Substitutions in a nanobody designed against Enterococcus faecalis EF_2462

The starting design was a 115-residue nanobody (VHH) that sat against a helix and the preceding loop of its target, the UPF0223 protein EF_2462 from Enterococcus faecalis. All structures and all effects of sequence changes were computed predictions, not measurements.

Target sequence: MKDYQYPLDLDWTTEEMVIVTNMWTAVEQANETGLPVDKFLTTYQQFKTVVKSIGEEKRLGREFENASGYSLYRTLQQAKKQGSGKLKLGDD

Starting design: QLQLVESGGGLVQAGGSMRLSCAASRNDPDLPYGWHRQAPGKQRELVAKIFKSITVYADSVKGRFTISRDNTKNTVYLQMNSLKVEDTAVYYCAARYLGSSEEYWGQGTQVTVSS

Computed backbone of the complex, before any changes:
């Protein structure tokens, strides 16, 4: 059981909350067990349909990192650099 | 038709704890729920939401309130700790099926926090 809560916005619909939750789960997976790069990037594109501004993305990413220790930004940069295969931070 | 019935409200001293229950007439584990409250003279406000294991809270209750559900009892709970006088309100349980604009509401349960 996690010791932290995901940053979510009360104003989002349930559908939007699920989309954003999937982003946080993908960041956790990338930093723990790994997941396919293409799945991570697809999840990120869906996340951007809800969190459209760069400023809000950075704010939420900081909140998540403060709670979890995992960076959306660094994970995303690794996914883009790698382009394919398994995304798992700390394996390279 | 989905029916929601709140219970567990009453009088409690500031600093105390109370658990509200929302019993649903259907067994629907994928139904999102929310707790709302309305204080005298104020607009109704959302306090917490739950969908499966996903929860989100208003800043005013974060760290003090916990929303949860027990699918075996078709019941959603709101555990309220460290209660403050400003938490005094009628608390409502609400639900909306995914993809629907129609919301279902209970009749509410009064919570009164005394100093």
């Amino acid at each position: 059981m996690k010791d932290y809560q995901y940053p979510l916005d009360l104003d989002w619909t349930t559908e939007e909350m699920v989309i954003v939750t999937n982003m946080w789960t993908a960041v956790e997976q990338a930093n723990e067990t790994g997941l396919p790069v293409d799945k991570f990037l697809t999840t990120y594109q869906q996340f951007k349909t809800v969190v459209k501004s760069i400023g809000e993305e950075k704010r939420l990413g900081r909140e998540f990192e403060n709670a979890s220790g995992y960076s959306l930004y660094r994970t995303l940069q690794q996914a883009k650099k790698q382009g394919s295969g398994k995304l798992k931070l700390g394996d390279d | 038709q989905l029916q929601l019935v709140e219970s567990g409200g009453g009088l409690v001293q500031a600093g105390g704890s109370m658990r509200l229950s929302c019993a649903a007439s259907r067994n629907d584990p994928d139904l999102p729920y929310g707790w709302h409250r309305q204080a005298p003279g104020k607009q109704r406000e959302l306090v917490a939401k739950i969908f499966k294991s996903i929860t989100v809270y208003a800043d005013s209750v974060k760290g003090r309130f916990t929303i949860s559900r027990d699918n075996t009892k078709n019941t959603v709970y709101l555990q309220m700790n460290s209660l403050k006088v400003e938490d005094t309100a009628v608390y409502y349980c609400a639900a909306r099926y995914l993809g629907s604009s129609e919301e279902y509401w209970g009749q509410g349960t009064q919570v009164t926090v005394s100093s």

Residues are numbered sequentially along each chain, not by an antibody scheme. The binder's CDR2 supplied most of the interface. Its Lys49 hydrogen-bonded to the backbone of the target loop, Val56 lay against that loop, and Phe51 and Ile54 rested on the helix. Framework Leu46 touched target Leu10, Pro32 of CDR1 and Leu98 of CDR3 met target Thr14, and the backbone of Gly99 hydrogen-bonded to target Glu15. This design was the first baseline, the best design so far, from which each mutant was made and against which it was judged.

The first mutant carried Lys49→Leu. The lysine had hydrogen-bonded to the backbone of target Leu10 and Trp12 and packed against Leu10 and Met17. Predicted affinity fell, and the complex could no longer be modelled with confidence. Leucine has no side-chain donor to offer backbone carbonyls, so the substitution probably removed an anchor to the loop.

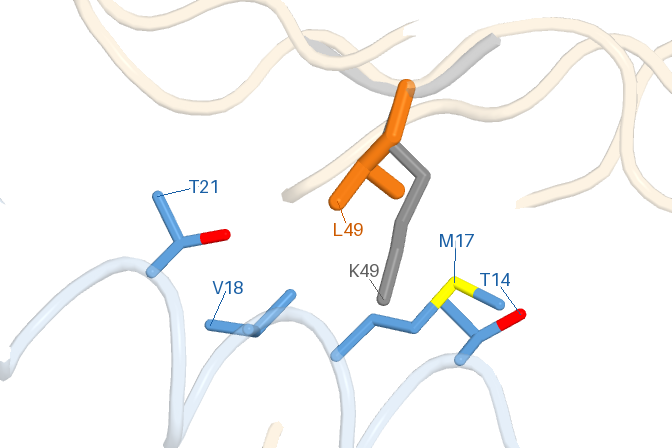
Lys49→Leu, with the old binder laid onto the new pose, showing the old side chain in gray, the new one in orange and target Thr14, Met17, Val18 and Thr21 in blue. The close-ups each come from a single predicted structure, whose polar contacts are dashed; a bond that most other predictions lack is treated as absent in the text.

In CDR1, Pro32→Asn replaced a ring that lay against target Thr14. Predicted binding was about the same, and proline stayed. The asparagine kept the contact and added a hydrogen bond to Thr14, which may only have repaid the cost of taking its amide out of water.

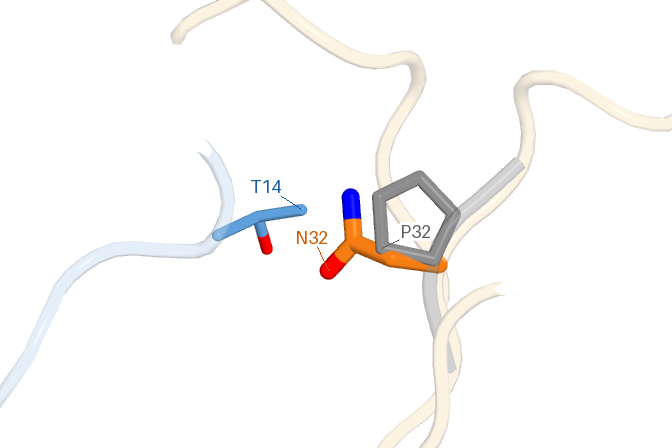
Pro32→Asn beside target Thr14.

Arg96→Glu reversed the charge of a CDR3 residue that only grazed target Glu15. The mutant had weaker predicted binding and was set aside. No reliable pose emerged, but repulsion between the new carboxylate and Glu15 was a plausible cause.

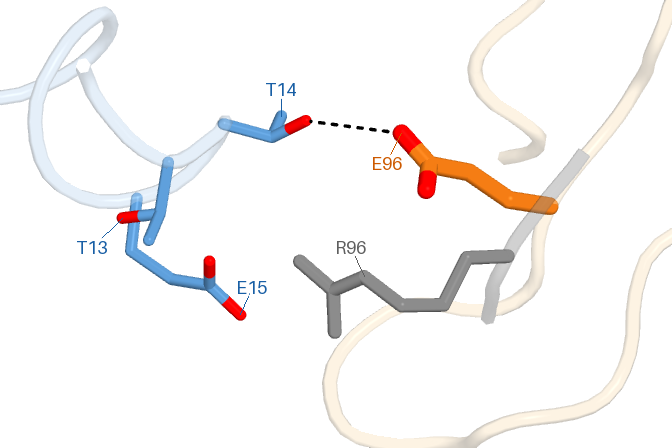
Arg96→Glu with target Thr13, Thr14 and Glu15.

Ala58→Asn enlarged a CDR2 side chain in marginal contact with target Leu10. Predicted affinity hardly moved, so the baseline stood. The asparagine packed against Leu10, although a polar amide presumably had little to gain from a leucine.

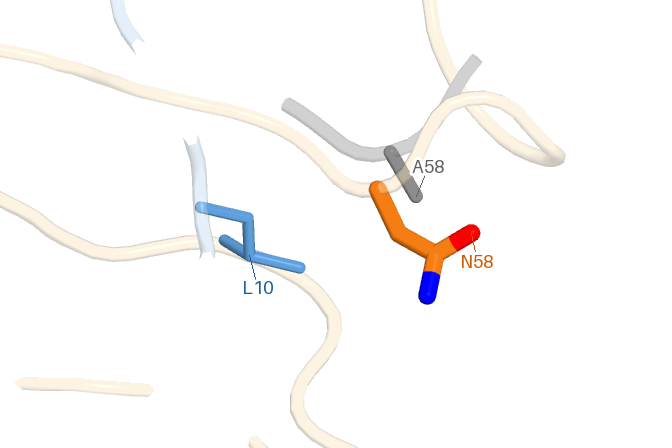
Ala58→Asn next to target Leu10.

Val56→Ala trimmed the side chain that lay against target Leu8, Asp9, Leu10 and Met17. There was no appreciable change in predicted binding, and valine was retained. The alanine reached only Leu10, and binder Pro32 lost its contact with target Thr14. The contacts did not explain why these losses cost so little.

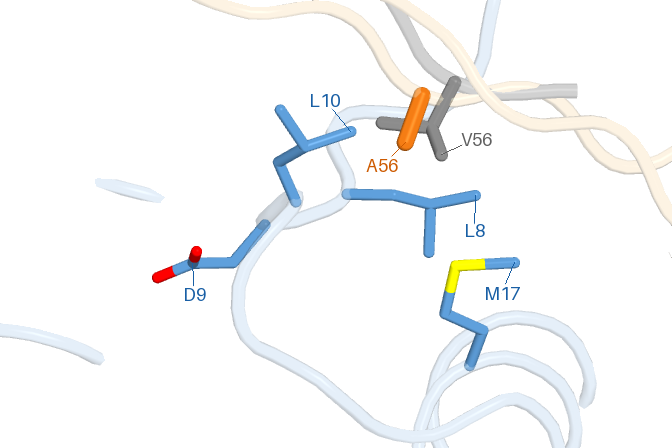
Val56→Ala with target Leu8, Asp9, Leu10 and Met17.

Ile54→Gln put a polar side chain where isoleucine had rested on Val18 and Thr21 of the target helix. Predicted affinity stayed level, and the substitution was not adopted. The glutamine turned to the loop, hydrogen-bonding to the backbone of target Tyr6 and packing against Tyr6 and Leu8. Binder Phe51 exchanged target Thr14 for Met17 and Thr21, the backbone of binder Ser53 bonded to target Gln5, and binder Val56 lost target Met17. Gains and losses appeared to cancel.

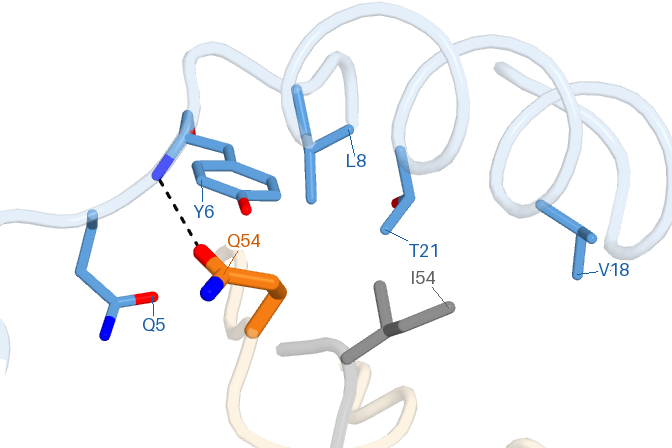
Ile54→Gln among target Gln5, Tyr6, Leu8, Val18 and Thr21.

A double mutant combined Phe51→Tyr with Val56→Ala. The phenylalanine had covered target Thr14 and Val18, and the valine Leu8, Asp9, Leu10 and Met17. Predicted binding was similar to that of the baseline, which remained in place. Tyr51 kept the ring's contacts, while Ala56 touched Leu10 and Met17. Elsewhere, binder Ser53 gained a hydrogen bond to target Lys2 and binder Ile54 reached target Leu8. Since Val56→Ala alone had been neutral, the tyrosine seemed to add little in this setting.

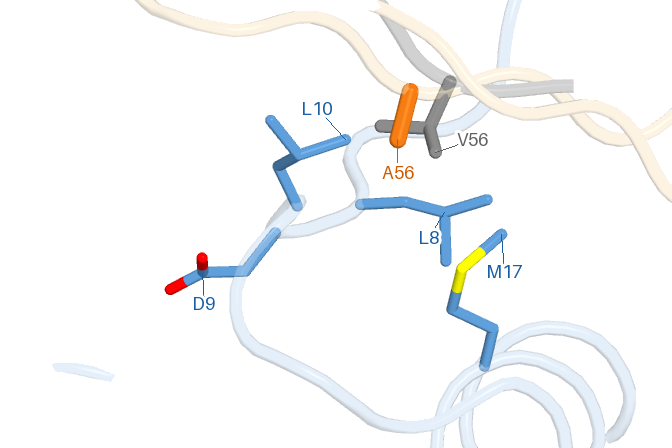
Val56→Ala in the double mutant, with target Leu8, Asp9, Leu10 and Met17.

Val56→Met placed a longer, flexible side chain at the valine's site against target Leu8, Asp9, Leu10 and Met17. Predicted affinity dropped, and the binder's placement became uncertain. Given that alanine was tolerated, the likeliest reading was that the site had little room beyond a valine.

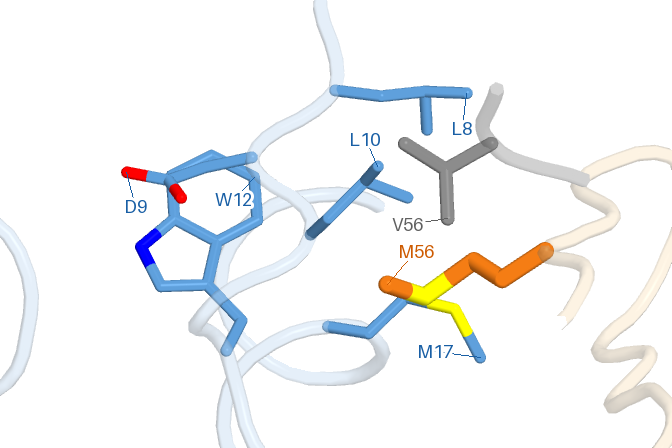
Val56→Met with target Leu8, Asp9, Leu10, Trp12 and Met17.

Ala58→Trp introduced an indole where alanine had just brushed target Leu10. Binding was predicted to be weaker, with no dependable model of the complex. The position had accepted asparagine, so the much larger ring may have crowded the loop or neighbouring binder residues.

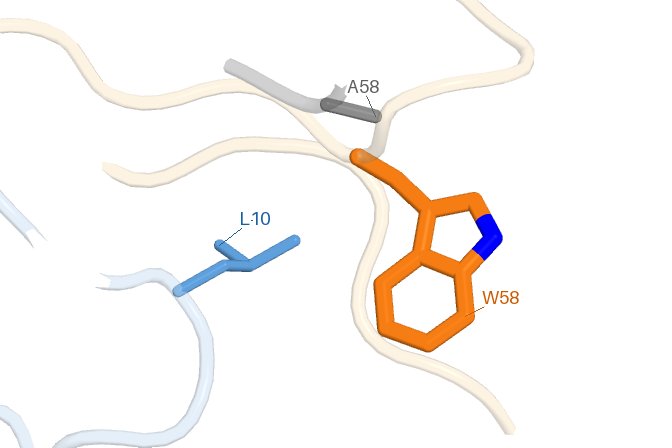
Ala58→Trp near target Leu10.

Tyr57→Ile altered another CDR2 residue at the fringe of target Leu10. The substitution left predicted affinity essentially unchanged and was not kept. Isoleucine was just as peripheral, and although binder Lys49 lost its packing against target Met17, the side chain at position 57 appeared to matter little.

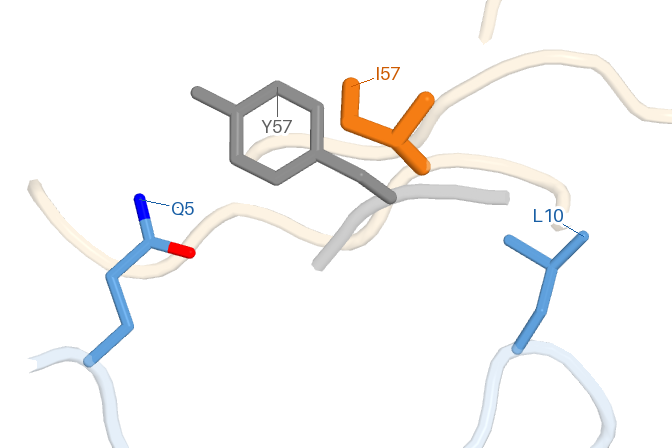
Tyr57→Ile with target Gln5 and Leu10.

The next mutant paired Phe51→Tyr with Thr55→Tyr. The phenylalanine had lain on target Thr14 and Val18, whereas the threonine scarcely reached target Leu8. Predicted affinity rose, and both substitutions entered the baseline. Tyr51 held the same helix contacts, and Tyr55 packed against target Gln5. The longer reach at position 55 offered a plausible explanation, but this mutant alone could not apportion the gain between the two tyrosines.

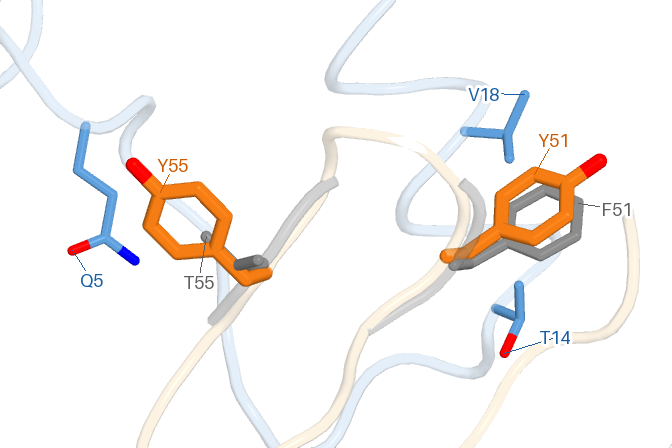
Phe51→Tyr and Thr55→Tyr with target Gln5, Thr14 and Val18.

On this baseline, Gly99→Asn added a side chain to the CDR3 residue whose backbone bonded to target Glu15. Predicted binding was probably weaker, and glycine was kept. The backbone bond survived, but binder Tyr55 lost its packing on target Gln5, and binder Val56 drew away from target Leu8 and Met17. A side chain here may have shifted the binder enough to loosen CDR2.

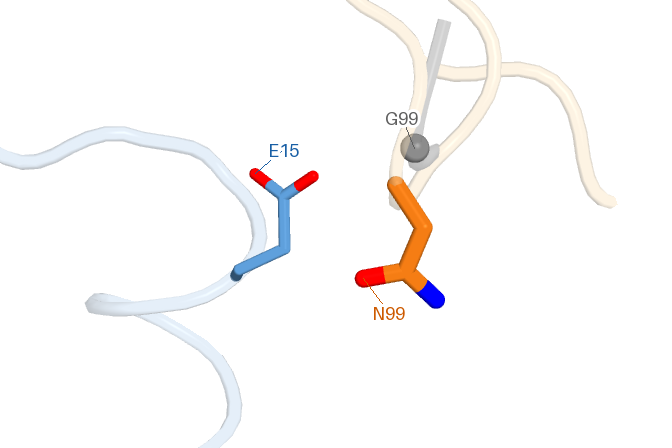
Gly99→Asn beside target Glu15.

Pro32→Ala exchanged the ring that touched target Thr14 for a methyl group. Predicted binding was stronger, and Ala32 joined the two tyrosines in the baseline. Alanine touched the same threonine, so the contacts did not account for the gain. Relief of proline's backbone constraint might have helped, although asparagine had brought no benefit in the starting design, which suggested that small size or the altered background also mattered.

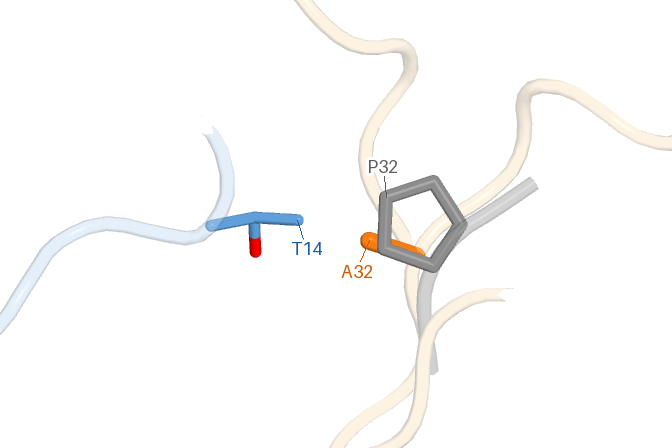
Pro32→Ala against target Thr14.

Arg96→His changed a residue that, in the current baseline, formed a salt bridge with target Glu15. Predicted affinity fell, so arginine stayed. The histidine hydrogen-bonded to target Thr14 instead. Binder Lys49 also moved to Thr14, giving up its bonds to the backbone of target Leu10 and Trp12, and the backbone of binder Tyr55 lost a hydrogen bond to target Gln5. Histidine is shorter than arginine and mostly uncharged; together with the glutamate result, this pointed to a preference for a long, positive side chain near Glu15.

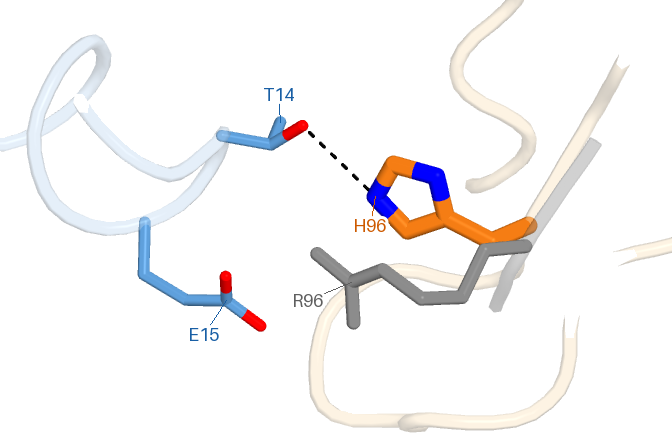
Arg96→His with target Thr14 and Glu15.

Val56→Phe brought an aromatic ring to the position where valine now contacted target Leu8, Leu10 and Met17. Predicted binding was far weaker, and the binder could not be placed reliably. This agreed with the size limit suggested by methionine, as a rigid ring would be harder still to fit against the loop.

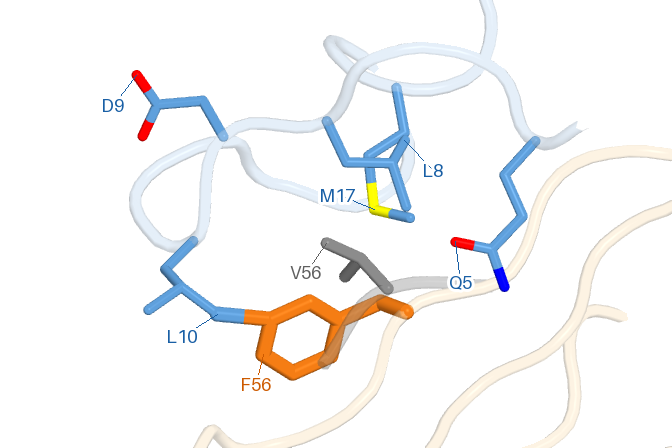
Val56→Phe with target Gln5, Leu8, Asp9, Leu10 and Met17.

Lys49→Val put a short, branched side chain in place of the lysine that bonded to the backbone of target Leu10 and Trp12 and lay against Met17. Predicted affinity fell sharply, and no trustworthy pose was found. Both hydrophobic replacements had now been unfavorable, supporting the inference that the lysine's reach and amino group held the loop.

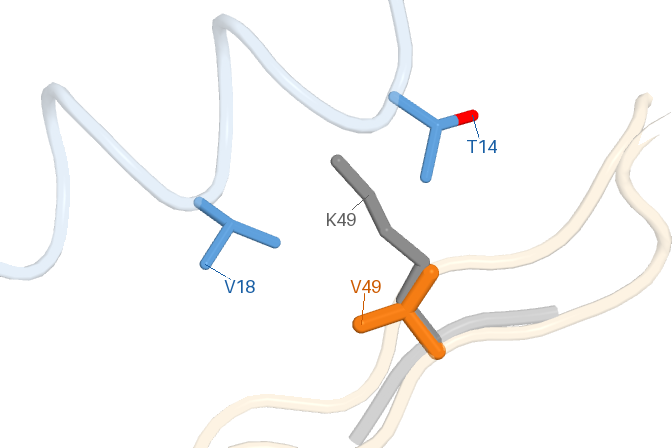
Lys49→Val, with the old binder laid onto the new pose and target Thr14 and Val18 drawn.

Another double mutant combined the reversion Tyr55→Thr with Leu98→Phe. The tyrosine had packed against target Gln5 and bonded to it through its own backbone, and the leucine had touched target Thr14 and Glu15. Predicted binding came out about even, leaving the baseline as it was. Thr55 only skimmed target Gln5 and Leu8, Phe98 had the same partners as leucine, and the salt bridge from binder Arg96 to target Glu15 was lost. Either both substitutions were neutral or one offset the other.

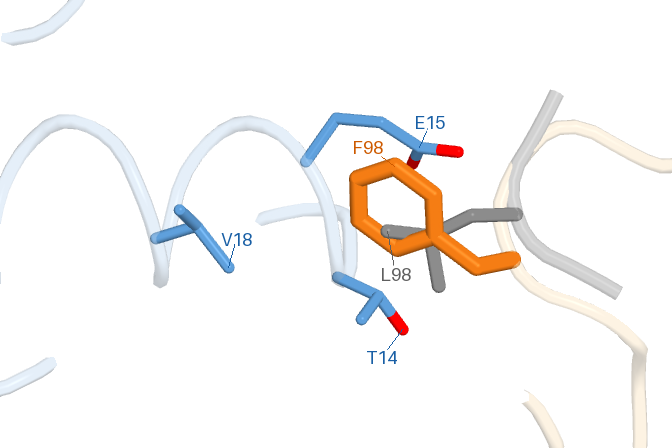
Leu98→Phe in the double mutant, with target Thr14, Glu15 and Val18.

Leu98→Phe was also made alone, replacing the leucine on target Thr14 and Glu15 while Tyr55 remained. Predicted affinity rose, and the substitution was carried forward. The ring kept both contacts and extended to target Val18, probably covering more of the helix's nonpolar surface. Because this mutant differed from the preceding one only at position 55, the comparison also favored tyrosine over threonine there, at least alongside Phe98.

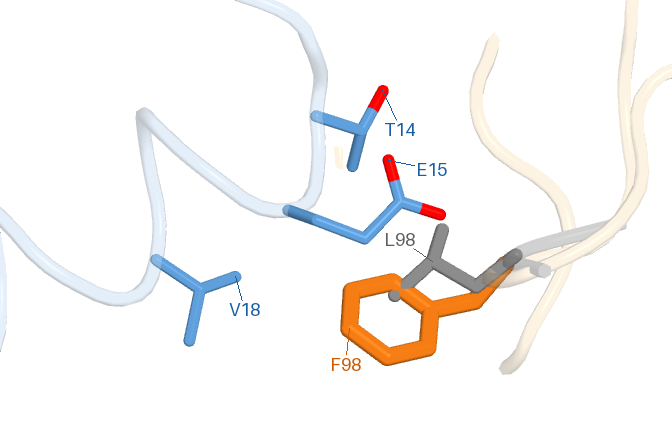
Leu98→Phe alone, with target Thr14, Glu15 and Val18.

This last mutant was the best design overall, carrying Pro32→Ala, Phe51→Tyr, Thr55→Tyr and Leu98→Phe. Its predicted binding was far stronger than that of the starting design, although its interface was modelled with only moderate confidence.

Final design: QLQLVESGGGLVQAGGSMRLSCAASRNDPDLAYGWHRQAPGKQRELVAKIYKSIYVYADSVKGRFTISRDNTKNTVYLQMNSLKVEDTAVYYCAARYFGSSEEYWGQGTQVTVSS

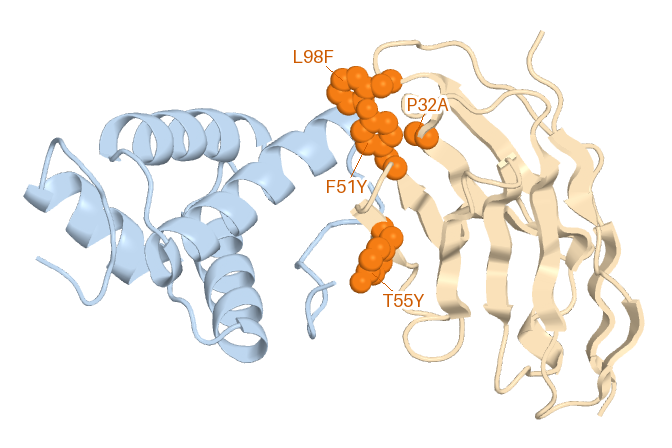
The whole final complex, with the target in pale blue, the binder in pale orange and the side chains that differ from the start as orange spheres.

Taken together, the predictions favored a binder that held the target loop by its backbone and covered the adjacent helix with nonpolar and aromatic side chains. On the loop, this meant lysine at binder position 49 to bond with target Leu10 and Trp12, a small residue such as valine at 56, and Leu46 against target Leu10, with tyrosine at 55 reaching target Gln5. On the helix, from target Thr14 to Thr21, it meant alanine at binder position 32, phenylalanine at 98, an aromatic ring at 51 and isoleucine at 54, though glutamine was tolerated at 54 and no separate benefit of Tyr51 was established. Near target Glu15, glycine was probably preferable at binder position 99, and arginine at 96 outperformed both replacements even though its salt bridge was not seen in every model. The changes that the predictions disfavored were hydrophobic replacement of Lys49, side chains larger than valine at 56, a bulky ring at 58 and loss of the positive charge at 96.